# Antibody mutations against a secretion system sorting domain protein

The target is the secretion system C-terminal sorting domain-containing protein from the Bacteroidota/Chlorobiota group.

Target sequence: MKKLFFFICLLSLSSVSFSQKKESNKNFEVYPNPAIDYLNIKFDGKSNIMNKSFSVHSLIGNKVDITTENLSENTIRISLRDLNSGFYFLSLTDKSTERREIVKFLKIN

Starting antibody Fv, numbered sequentially along each chain: VH: QVQLVQSGAEVKKPGASVKVSCKASGYTFTRYAIHWVRQAPGQGLEWMGYIYTLEDEIKYNEKFKGKATMTSDTSASTAYMELSSLRSDDTAVYYCARDNGRSQELAYWGQGTTVTVSS VL: DIVMTQSPSTLSASVGDRVTITCKASQSIALFLAWYQQKPGKAPKLLISDDFKLASGVPSRFSGSGSGTEFTLTISSLQPDDFATYFCQQALEDPVTFGQGTKLEIK

Here is the predicted structure of the unmutated complex.
């Protein structure tokens, strides 16, 4: 009974360890989602936030005007006060490489 | 002038492996990702994934995890894709393509490498 | 995954015709869509990037339109060089997905 229980636990642990390698390399996180008045973008300590540019698009593709604020060396805040409720796309571009990442978020009132 | 030149056609038996090369020229190899796209005979285009060597970033379409392995040699400006445990339904043309960095748009394509898997 | 559905699958037309090809996305992709042309035995060629920008060297008779979930490629006056297969591609998220293709044939 005790040996069989121990064997089952080892099998479950081994399956978890193989699922996430090589695929999860994002250097930033975006929160909150859903968002009310603002959206934060937090970069890991290796990123240079001065080297980033941002844009926001509505679901129909309209680029919306945004204002940004540096909260810290690694965190940018986007004001959402002037946006209607709905889904939006945040586009984040590295200025030096021109690489782009897109994150969907929900604005609520 | 951006150019991608792929290795020649391959004929393989089921269960074998194949490694396709894609040599890039005319740009800084590490600045842009190399994508792999397959096209089975008479079929459309399927995205397999990309390798972005500057950040050692590799993304696979879930469909091809365990089938395809992407690597690169930055000093030779060459990307590789290895297909393992080949089956007859792996018969296709395999393209490498370079993105433009901003939009996942595939602006430059290799000539394609035909891989035929037959018993 | 975002499914891209093209219509029609095959289109017959004559030189000089105005031709339209439709691409539908299973969910909104805003304006993040590309179009490709492929001739038999050749690699695909980028025609239109996101926000409907013509790729370098593409004739002005090609144009794109749409937003959200529905997009159109238009050839305003068909030329002999335009008989090919056309693919749309969503450029929003991984996995990148293509439409199934539209074969444009001579009538």
């Amino acid at each position: 009974m005790k040996k069989l229980f121990f064997f089952i636990c080892l099998l479950s642990l081994s399956s978890v360890s193989f699922s996430q390698k090589k695929e999860s390399n994002k250097n930033f996180e975006v929160y909150p989602n859903p968002a009310i008045d603002y959206l934060n973008i937090k970069f890991d300590g290796k990123s240079n936030i001065m080297n980033k540019s941002f844009s926001v698009h509505s679901l129909i593709g309209n680029k919306v005007d945004i204002t940004t604020e540096n909260l810290s060396e690694n965190t940018i805040r986007i004001s959402l006060r002037d946006l209607n409720s709905g889904f939006y796309f945040l586009s984040l571009t590295d200025k030096s490489t021109e690489r782009r990442e897109i994150v969907k978020f929900l604005k609520i009132n | 002038q951006v150019q991608l030149v792929q290795s020649g056609a391959e004929v393989k038996k089921p269960g074998a492996s194949v490694k396709v090369s894609c040599k890039a020229s005319g740009y800084t190899f590490t600045r842009y990702a190399i994508h792999w796209v397959r096209q089975a005979p008479g079929q459309g285009l399927e995205w397999m994934g990309y390798i972005y060597t500057l950040e050692d970033e590799i993304k696979y379409n879930e469909k091809f995890k365990g089938k395809a392995t992407m690597t690169s040699d930055t000093s030779a400006s060459t990307a590789y894709m290895e297909l393992s445990s080949l089956r007859s339904d792996d018969t296709a043309v395999y393209y490498c393509a370079r993105d433009n960095g901003r939009s996942q748009e595939l602006a430059y394509w290799g000539q394609g490498t035909t891989v035929t898997v037959s018993s | 995954d975002i499914v891209m559905t093209q219509s029609p699958s095959t289109l017959s037309a004559s030189v000089g015709d105005r031709v339209t090809i439709t691409c539908k996305a299973s969910q909104s992709i805003a304006l993040f869509l590309a179009w490709y042309q492929q001739k038999p035995g050749k690699a695909p060629k980028l025609l239109i990037s996101d926000d409907f920008k013509l790729a370098s060297g593409v004739p002005s008779r090609f144009s794109g339109s749409g937003s959200g979930t529905e997009f159109t490629l238009t050839i305003s006056s068909l030329q002999p060089d335009d008989f090919a297969t056309y693919f749309c591609q969503q450029a929003l998220e991984d996995p990148v997905t293509f439409g199934q293709g539209t074969k444009l044939e001579i009538k």

All structures and binding effects here are computed estimates that still need experimental confirmation.

## Trial 1: Heavy-chain G101R and R102T

What happens when CDR-H3 takes arginine at 101 and threonine at 102?

Prediction: The modelled interface deteriorates, so the starting design remains the parent, the best design so far. Originally, heavy-chain G101 and R102 pair backbone to backbone with target R100 and E98, respectively. The variant cannot be placed reliably, leaving the fate of those hydrogen bonds unknown.

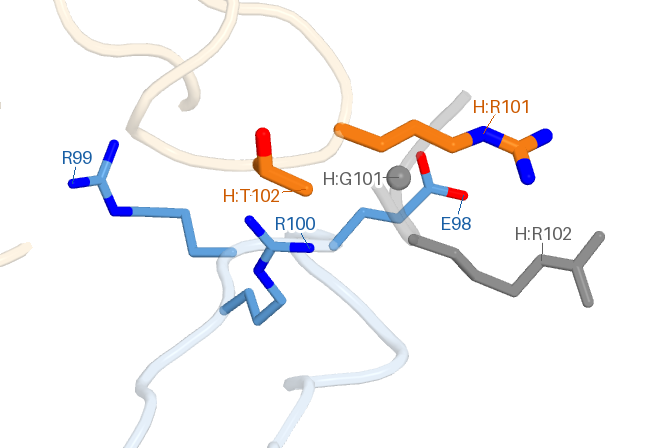
Heavy-chain G101R and R102T, with old side chains gray, new ones orange, and target E98, R99 and R100 blue. Throughout, dashed lines are the polar contacts of just the one model drawn; the text goes by what most predictions agree on, which may be fewer bonds.

## Trial 2: Light-chain S28P and F32V

How do proline and valine fare in CDR-L1?

Prediction: The pair is computed to be unfavorable and is dropped. In the parent, light-chain S28 hydrogen-bonds to the target L59 backbone, and light-chain F32 rests against target H57, R100 and I102. The variant's position is uncertain, but losing the hydroxyl and the broad ring could undermine both interactions.

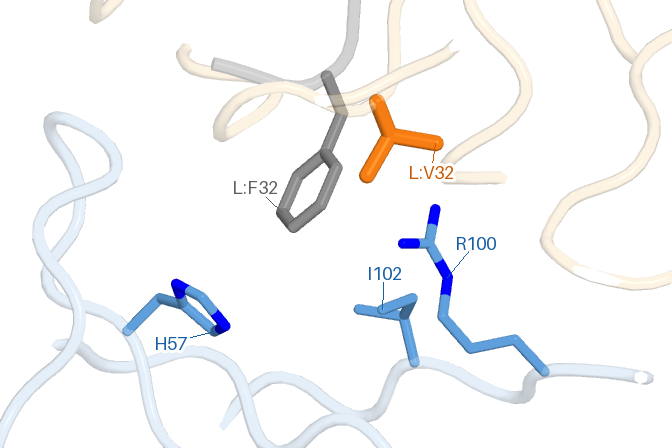
Light-chain F32V beside target H57, R100 and I102.

## Trial 3: Heavy-chain D56K and R102H, light-chain A30I

What follows from a CDR-H2 charge reversal, a CDR-H3 histidine and a CDR-L1 isoleucine?

Prediction: Predicted affinity is far lower, and the parent stays. There, heavy-chain D56 has no stable contact, heavy-chain R102 bonds to the target E98 backbone, and light-chain A30 meets target F89. Isoleucine might crowd that spot, but no dependable pose emerges to show it.

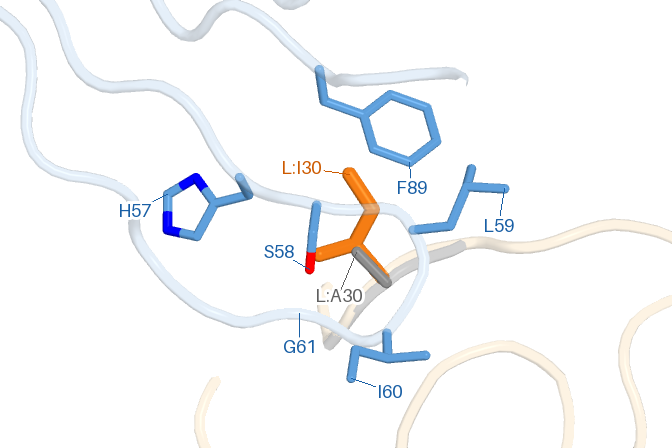
Light-chain A30I overlaid on the parent's pose, near target H57, L59 and F89.

## Trial 4: Heavy-chain G101P and S103T, light-chain L92V

What do proline and threonine in CDR-H3 do alongside a shorter CDR-L3 side chain?

Prediction: The modelled interface improves, and all three mutations carry forward. Heavy-chain P101 keeps glycine's backbone bond to target R100 and adds packing against target R99. Its ring may also steady the loop, though its contribution is not isolated.

Heavy-chain T103, like serine, only grazes target R100. Light-chain V92 retains target F89 but loses I102 in this model. Elsewhere, heavy-chain Q104 gains a hydrogen bond to the target R100 backbone, and light-chain Q27 gains one to target K104.

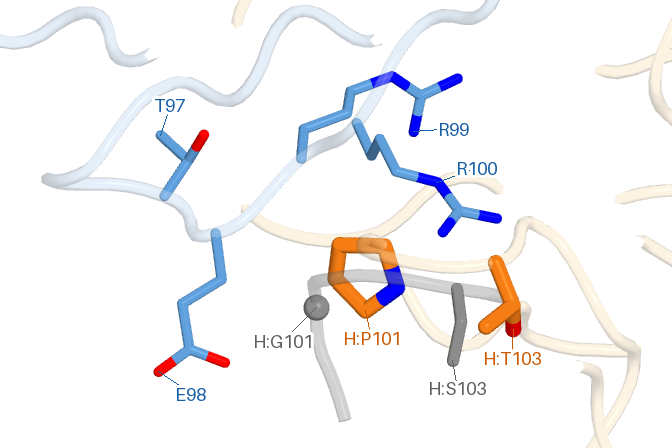
Heavy-chain G101P and S103T along target T97 through R100.

## Trial 5: Heavy-chain Q104K, light-chain L31V

Does lysine in CDR-H3, paired with valine in CDR-L1, make a difference?

Prediction: Predicted affinity is about the same, so neither is kept. Heavy-chain K104 trades hydrogen bonds with target R100 and E101 for a salt bridge to E101, while approaching the positive target R99. Light-chain V31 only brushes target I60 and G61, where leucine packed against G61. Gains and costs may cancel.

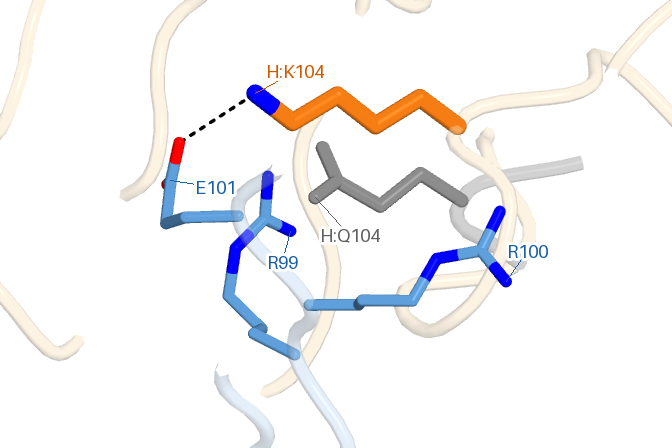
Heavy-chain Q104K beside target R99, R100 and E101.

## Trial 6: Heavy-chain D99E and Q104N

What if CDR-H3 has a longer acid and a shorter amide?

Prediction: The change is computed to be roughly neutral, and the parent stands. Heavy-chain E99 preserves the salt bridge to target R99 and adds packing. Heavy-chain N104 hydrogen-bonds to target R100 but loses glutamine's link to target E101. These conservative swaps seem to redistribute contacts without a net benefit.

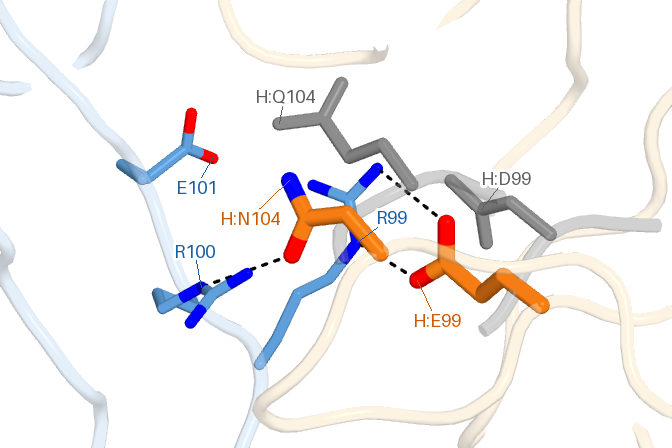
Heavy-chain D99E and Q104N with target R99, R100 and E101.

## Trial 7: Heavy-chain R102T and Q104K

What comes of moving a positive charge from 102 to 104 in CDR-H3?

Prediction: Predicted affinity is higher, making this the new parent. Heavy-chain R102 held its charge close to target R100. Threonine removes that likely repulsion, keeps the backbone bonds, packs against R100 and adds a side-chain hydrogen bond to the target E98 backbone.

Heavy-chain K104 again forms a salt bridge with target E101. Since Q104K belonged to a neutral pair in trial 5, threonine is the likelier contributor. Its different fate in trial 1 may reflect the accompanying G101R.

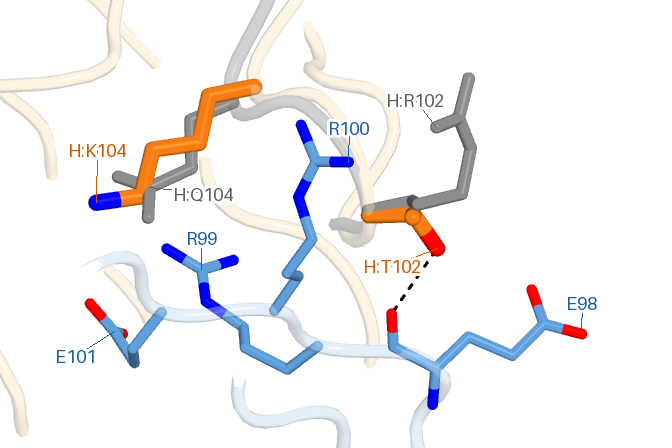
Heavy-chain R102T and Q104K along target E98 through E101.

## Trial 8: Heavy-chain R31S and P101D

How does the design respond to serine in CDR-H1 and aspartate in CDR-H3?

Prediction: The modelled interface deteriorates sharply, and both are discarded. Heavy-chain D101 sits near the like-charged target E98 and loses proline's contacts with target R99 and R100. Neighboring heavy-chain T102 also loses its bonds to E98, suggesting that repulsion disturbs the backbone pairing. Heavy-chain position 31 makes only glancing contact either way.

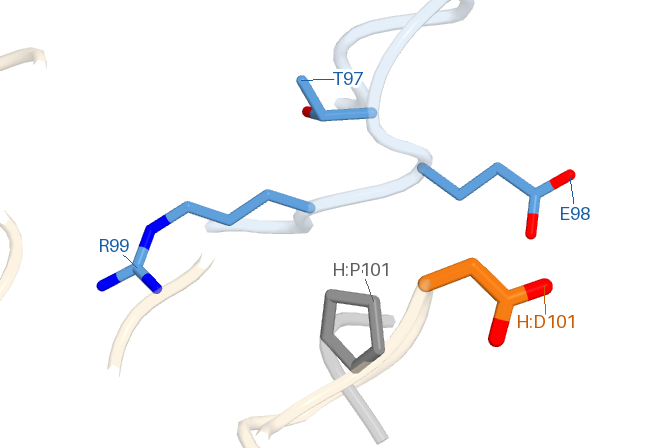
Heavy-chain P101D near target T97, E98 and R99.

## Trial 9: Heavy-chain P101R and K104Q

What if CDR-H3 takes arginine at 101 and returns to glutamine at 104?

Prediction: This combination is computed to be unfavorable and is set aside. Heavy-chain R101 keeps the backbone bond to target R100 but no longer packs against R99. Heavy-chain Q104 swaps the target E101 salt bridge for a hydrogen bond to R100. Heavy-chain T102 also loses its hydrogen bonds to target E98 and R100, a plausible source of the decline.

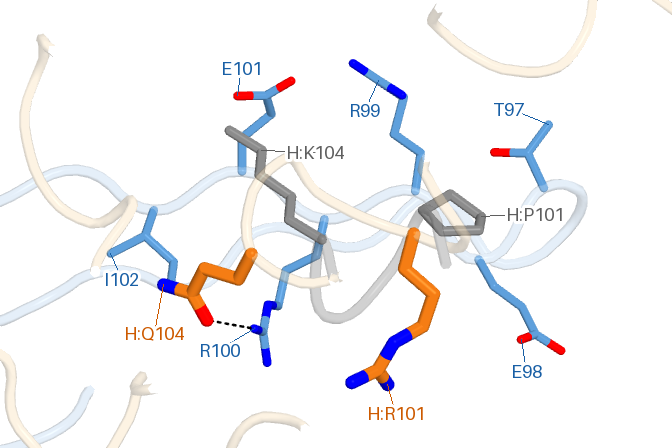
Heavy-chain P101R and K104Q along target T97 through I102.

## Trial 10: Heavy-chain T102E and T103E, light-chain A30E

What is the effect of adding glutamates to CDR-H3 and CDR-L1?

Prediction: Predicted affinity is much lower, leaving the parent in place. There, heavy-chain T102 engages target E98 and R100, heavy-chain T103 skims R100, and light-chain A30 lies against target F89. The variant has no trustworthy placement, but acids may be poorly suited beside acidic E98 and nonpolar F89.

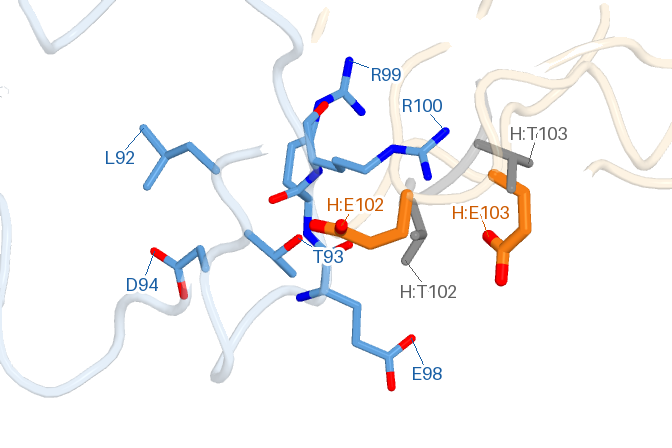
Heavy-chain T102E and T103E overlaid on the parent's pose, near target D94, E98, R99 and R100.

## Trial 11: Heavy-chain P101W, light-chain A30Y

How do aromatic rings fare in CDR-H3 and CDR-L1?

Prediction: They are computed to be strongly unfavorable, and neither is retained. The parent fits compact heavy-chain P101 against target E98 and R99, and light-chain A30 against target F89. Large rings may not fit these places, although the variant's pose is too uncertain to confirm crowding.

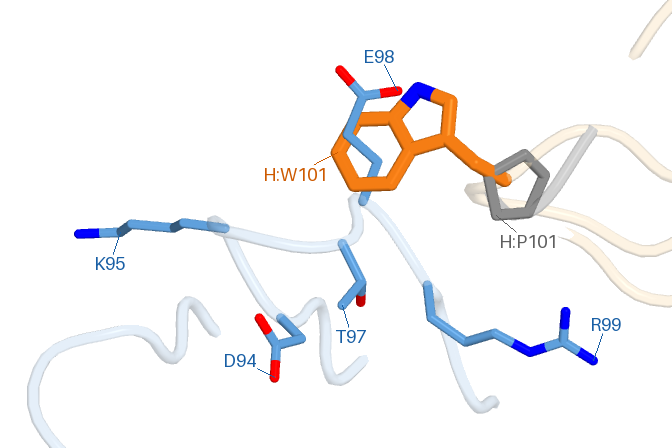
Heavy-chain P101W overlaid on the parent's pose, near target D94, K95 and T97 through R99.

## Trial 12: Heavy-chain E105S, light-chain L31V

What happens when CDR-H3 loses an acid and a CDR-L1 leucine shortens to valine?

Prediction: The modelled interface improves, and both join the parent. Heavy-chain position 105 has no persistent target contact before or after, while light-chain V31 packs against target G61 as leucine did. The contacts do not explain the gain.

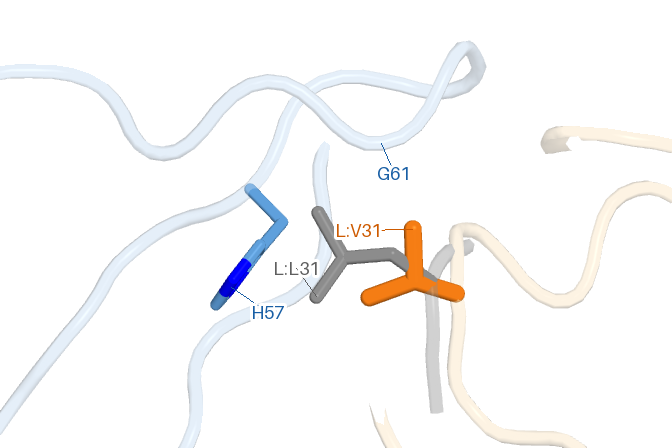
Light-chain L31V with target H57 and G61.

## Trial 13: Heavy-chain E57Y, light-chain S28D and F32L

What does tyrosine in CDR-H2 do together with aspartate and leucine in CDR-L1?

Prediction: The modelled interface deteriorates greatly, so the parent is unchanged. Light-chain L32 keeps target I102 but loses H57 and R100. Light-chain D28 loses the bond to the target L59 backbone and the contact with F89. The pose shifts, and light-chain S67 releases target I60. New packing by heavy-chain Y57 against target S24, N25 and K26 apparently cannot compensate.

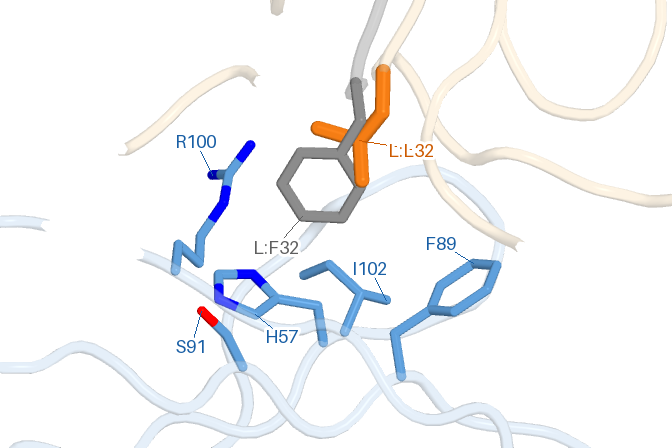
Light-chain F32L among target H57, F89, S91, R100 and I102.

## Trial 14: Light-chain D51T, F52N and V96Y

Do neutral polar residues in CDR-L2 and tyrosine in CDR-L3 change anything?

Prediction: The set is computed to be favorable and is carried forward. None of these positions consistently touches the target in either design, so direct contacts offer no explanation. An effect on loop shape or chain pairing is possible.

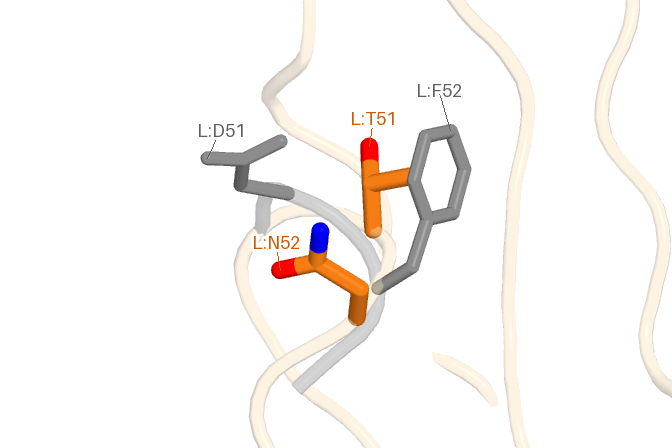
Light-chain D51T and F52N, with no target residue close enough to draw.

## Trial 15: Heavy-chain E55D and N100D

What results from placing aspartates in CDR-H2 and CDR-H3?

Prediction: Predicted affinity is essentially unchanged, and the parent stays. Heavy-chain E55 hydrogen-bonds through its backbone to target K26, whereas D55 merely grazes target N27. Heavy-chain position 100 makes no lasting contact in either form. The K26 bond may therefore contribute little.

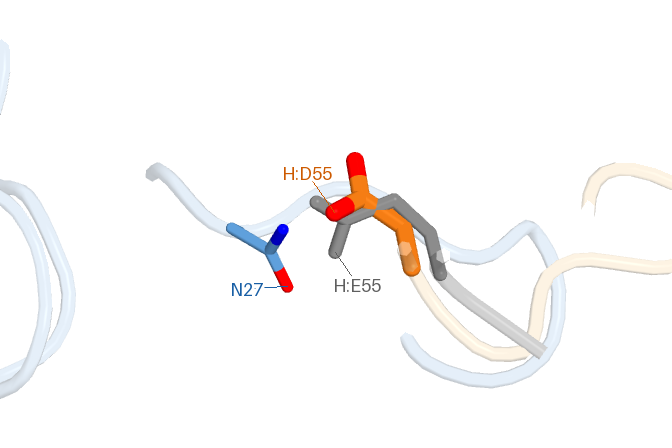
Heavy-chain E55D beside target N27.

## Trial 16: Heavy-chain E55H and P101R, light-chain F32Y

How do histidine in CDR-H2, arginine in CDR-H3 and tyrosine in CDR-L1 combine?

Prediction: Predicted affinity is far lower, and all are dropped. Heavy-chain R101 keeps proline's contacts and adds a salt bridge to target E98 and a bond to the T97 backbone. Light-chain Y32 replaces packing against target H57 with a hydrogen bond, and heavy-chain H55 loses target K26. These contacts do not readily explain so large a drop, though burying polar groups or losing proline's rigidity could be costly.

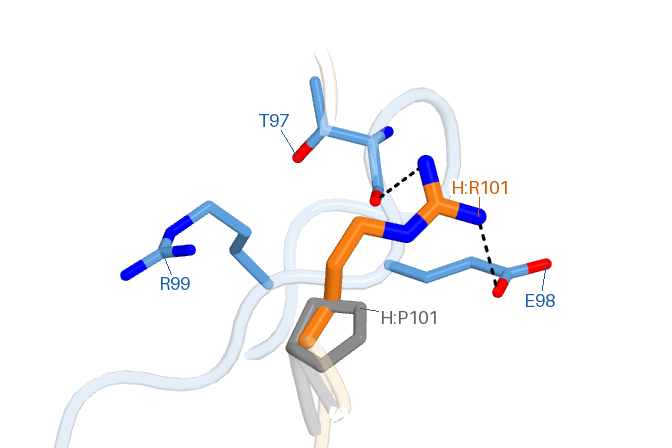
Heavy-chain P101R near target T97, E98 and R99, with the parent overlaid on the new pose.

## Trial 17: Heavy-chain E55D, N100D and A107E

What if the aspartate pair comes with a glutamate in CDR-H3?

Prediction: The modelled interface is about as good as the parent's, which is retained. Heavy-chain D55 again exchanges the target K26 bond for a faint touch on N27. Heavy-chain positions 100 and 107 lack stable target contacts before and after, perhaps explaining why added charge is tolerated.

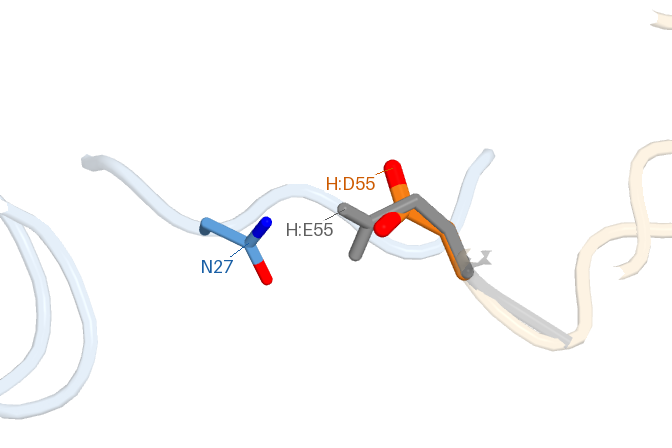
Heavy-chain E55D near target N27, with the parent overlaid on the new pose.

## Trial 18: Heavy-chain E55D, light-chain A91L and D94E

How does a shorter CDR-H2 acid fare with longer CDR-L3 side chains?

Prediction: The effect is computed to be about neutral, and none is adopted. Heavy-chain D55 gives up the target K26 bond. Light-chain L91, like alanine, scarcely reaches target I102, and light-chain position 94 remains without a regular partner. All three appear peripheral.

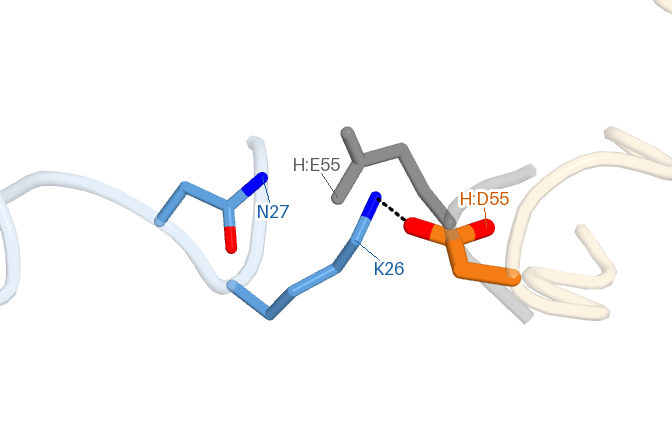
Heavy-chain E55D with target K26 and N27.

## Which design is best overall?

The design from trial 14 is best, with predicted affinity far higher than the start and a confidently modelled interface. It carries heavy-chain G101P, R102T, S103T, Q104K and E105S, plus light-chain L31V, D51T, F52N, L92V and V96Y.

Final sequence: VH: QVQLVQSGAEVKKPGASVKVSCKASGYTFTRYAIHWVRQAPGQGLEWMGYIYTLEDEIKYNEKFKGKATMTSDTSASTAYMELSSLRSDDTAVYYCARDNPTTKSLAYWGQGTTVTVSS VL: DIVMTQSPSTLSASVGDRVTITCKASQSIAVFLAWYQQKPGKAPKLLISDTNKLASGVPSRFSGSGSGTEFTLTISSLQPDDFATYFCQQAVEDPYTFGQGTKLEIK

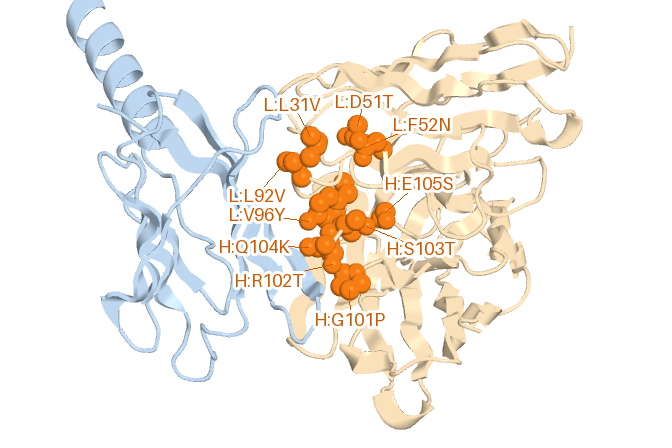
The final complex, with the target pale blue, the binder pale orange and side chains that differ from the start as orange spheres.

## What does this target want from a binder?

The predictions favor a CDR-H3 that pairs its backbone with the target strand at E98 through R100. Compact proline suits heavy-chain 101, and threonine at 102 offers a hydroxyl without placing positive charge beside target R100. Salt bridges surround this pairing: heavy-chain D99 to target R99, heavy-chain K104 to target E101, and light-chain D50 to target R100.

Against the target patch of H57, L59, F89 and I102, the models favor light-chain S28 with its hydroxyl, small A30, aromatic F32 and nonpolar V92. Light-chain V31 and S67 extend the contact to target G61 and I60.

The predictions argue against charged or bulky residues at heavy-chain 101, acids at heavy-chain 102 and 103, enlarging light-chain A30, and replacing light-chain S28 or F32. Because every trial combines mutations, each of these preferences remains an inference.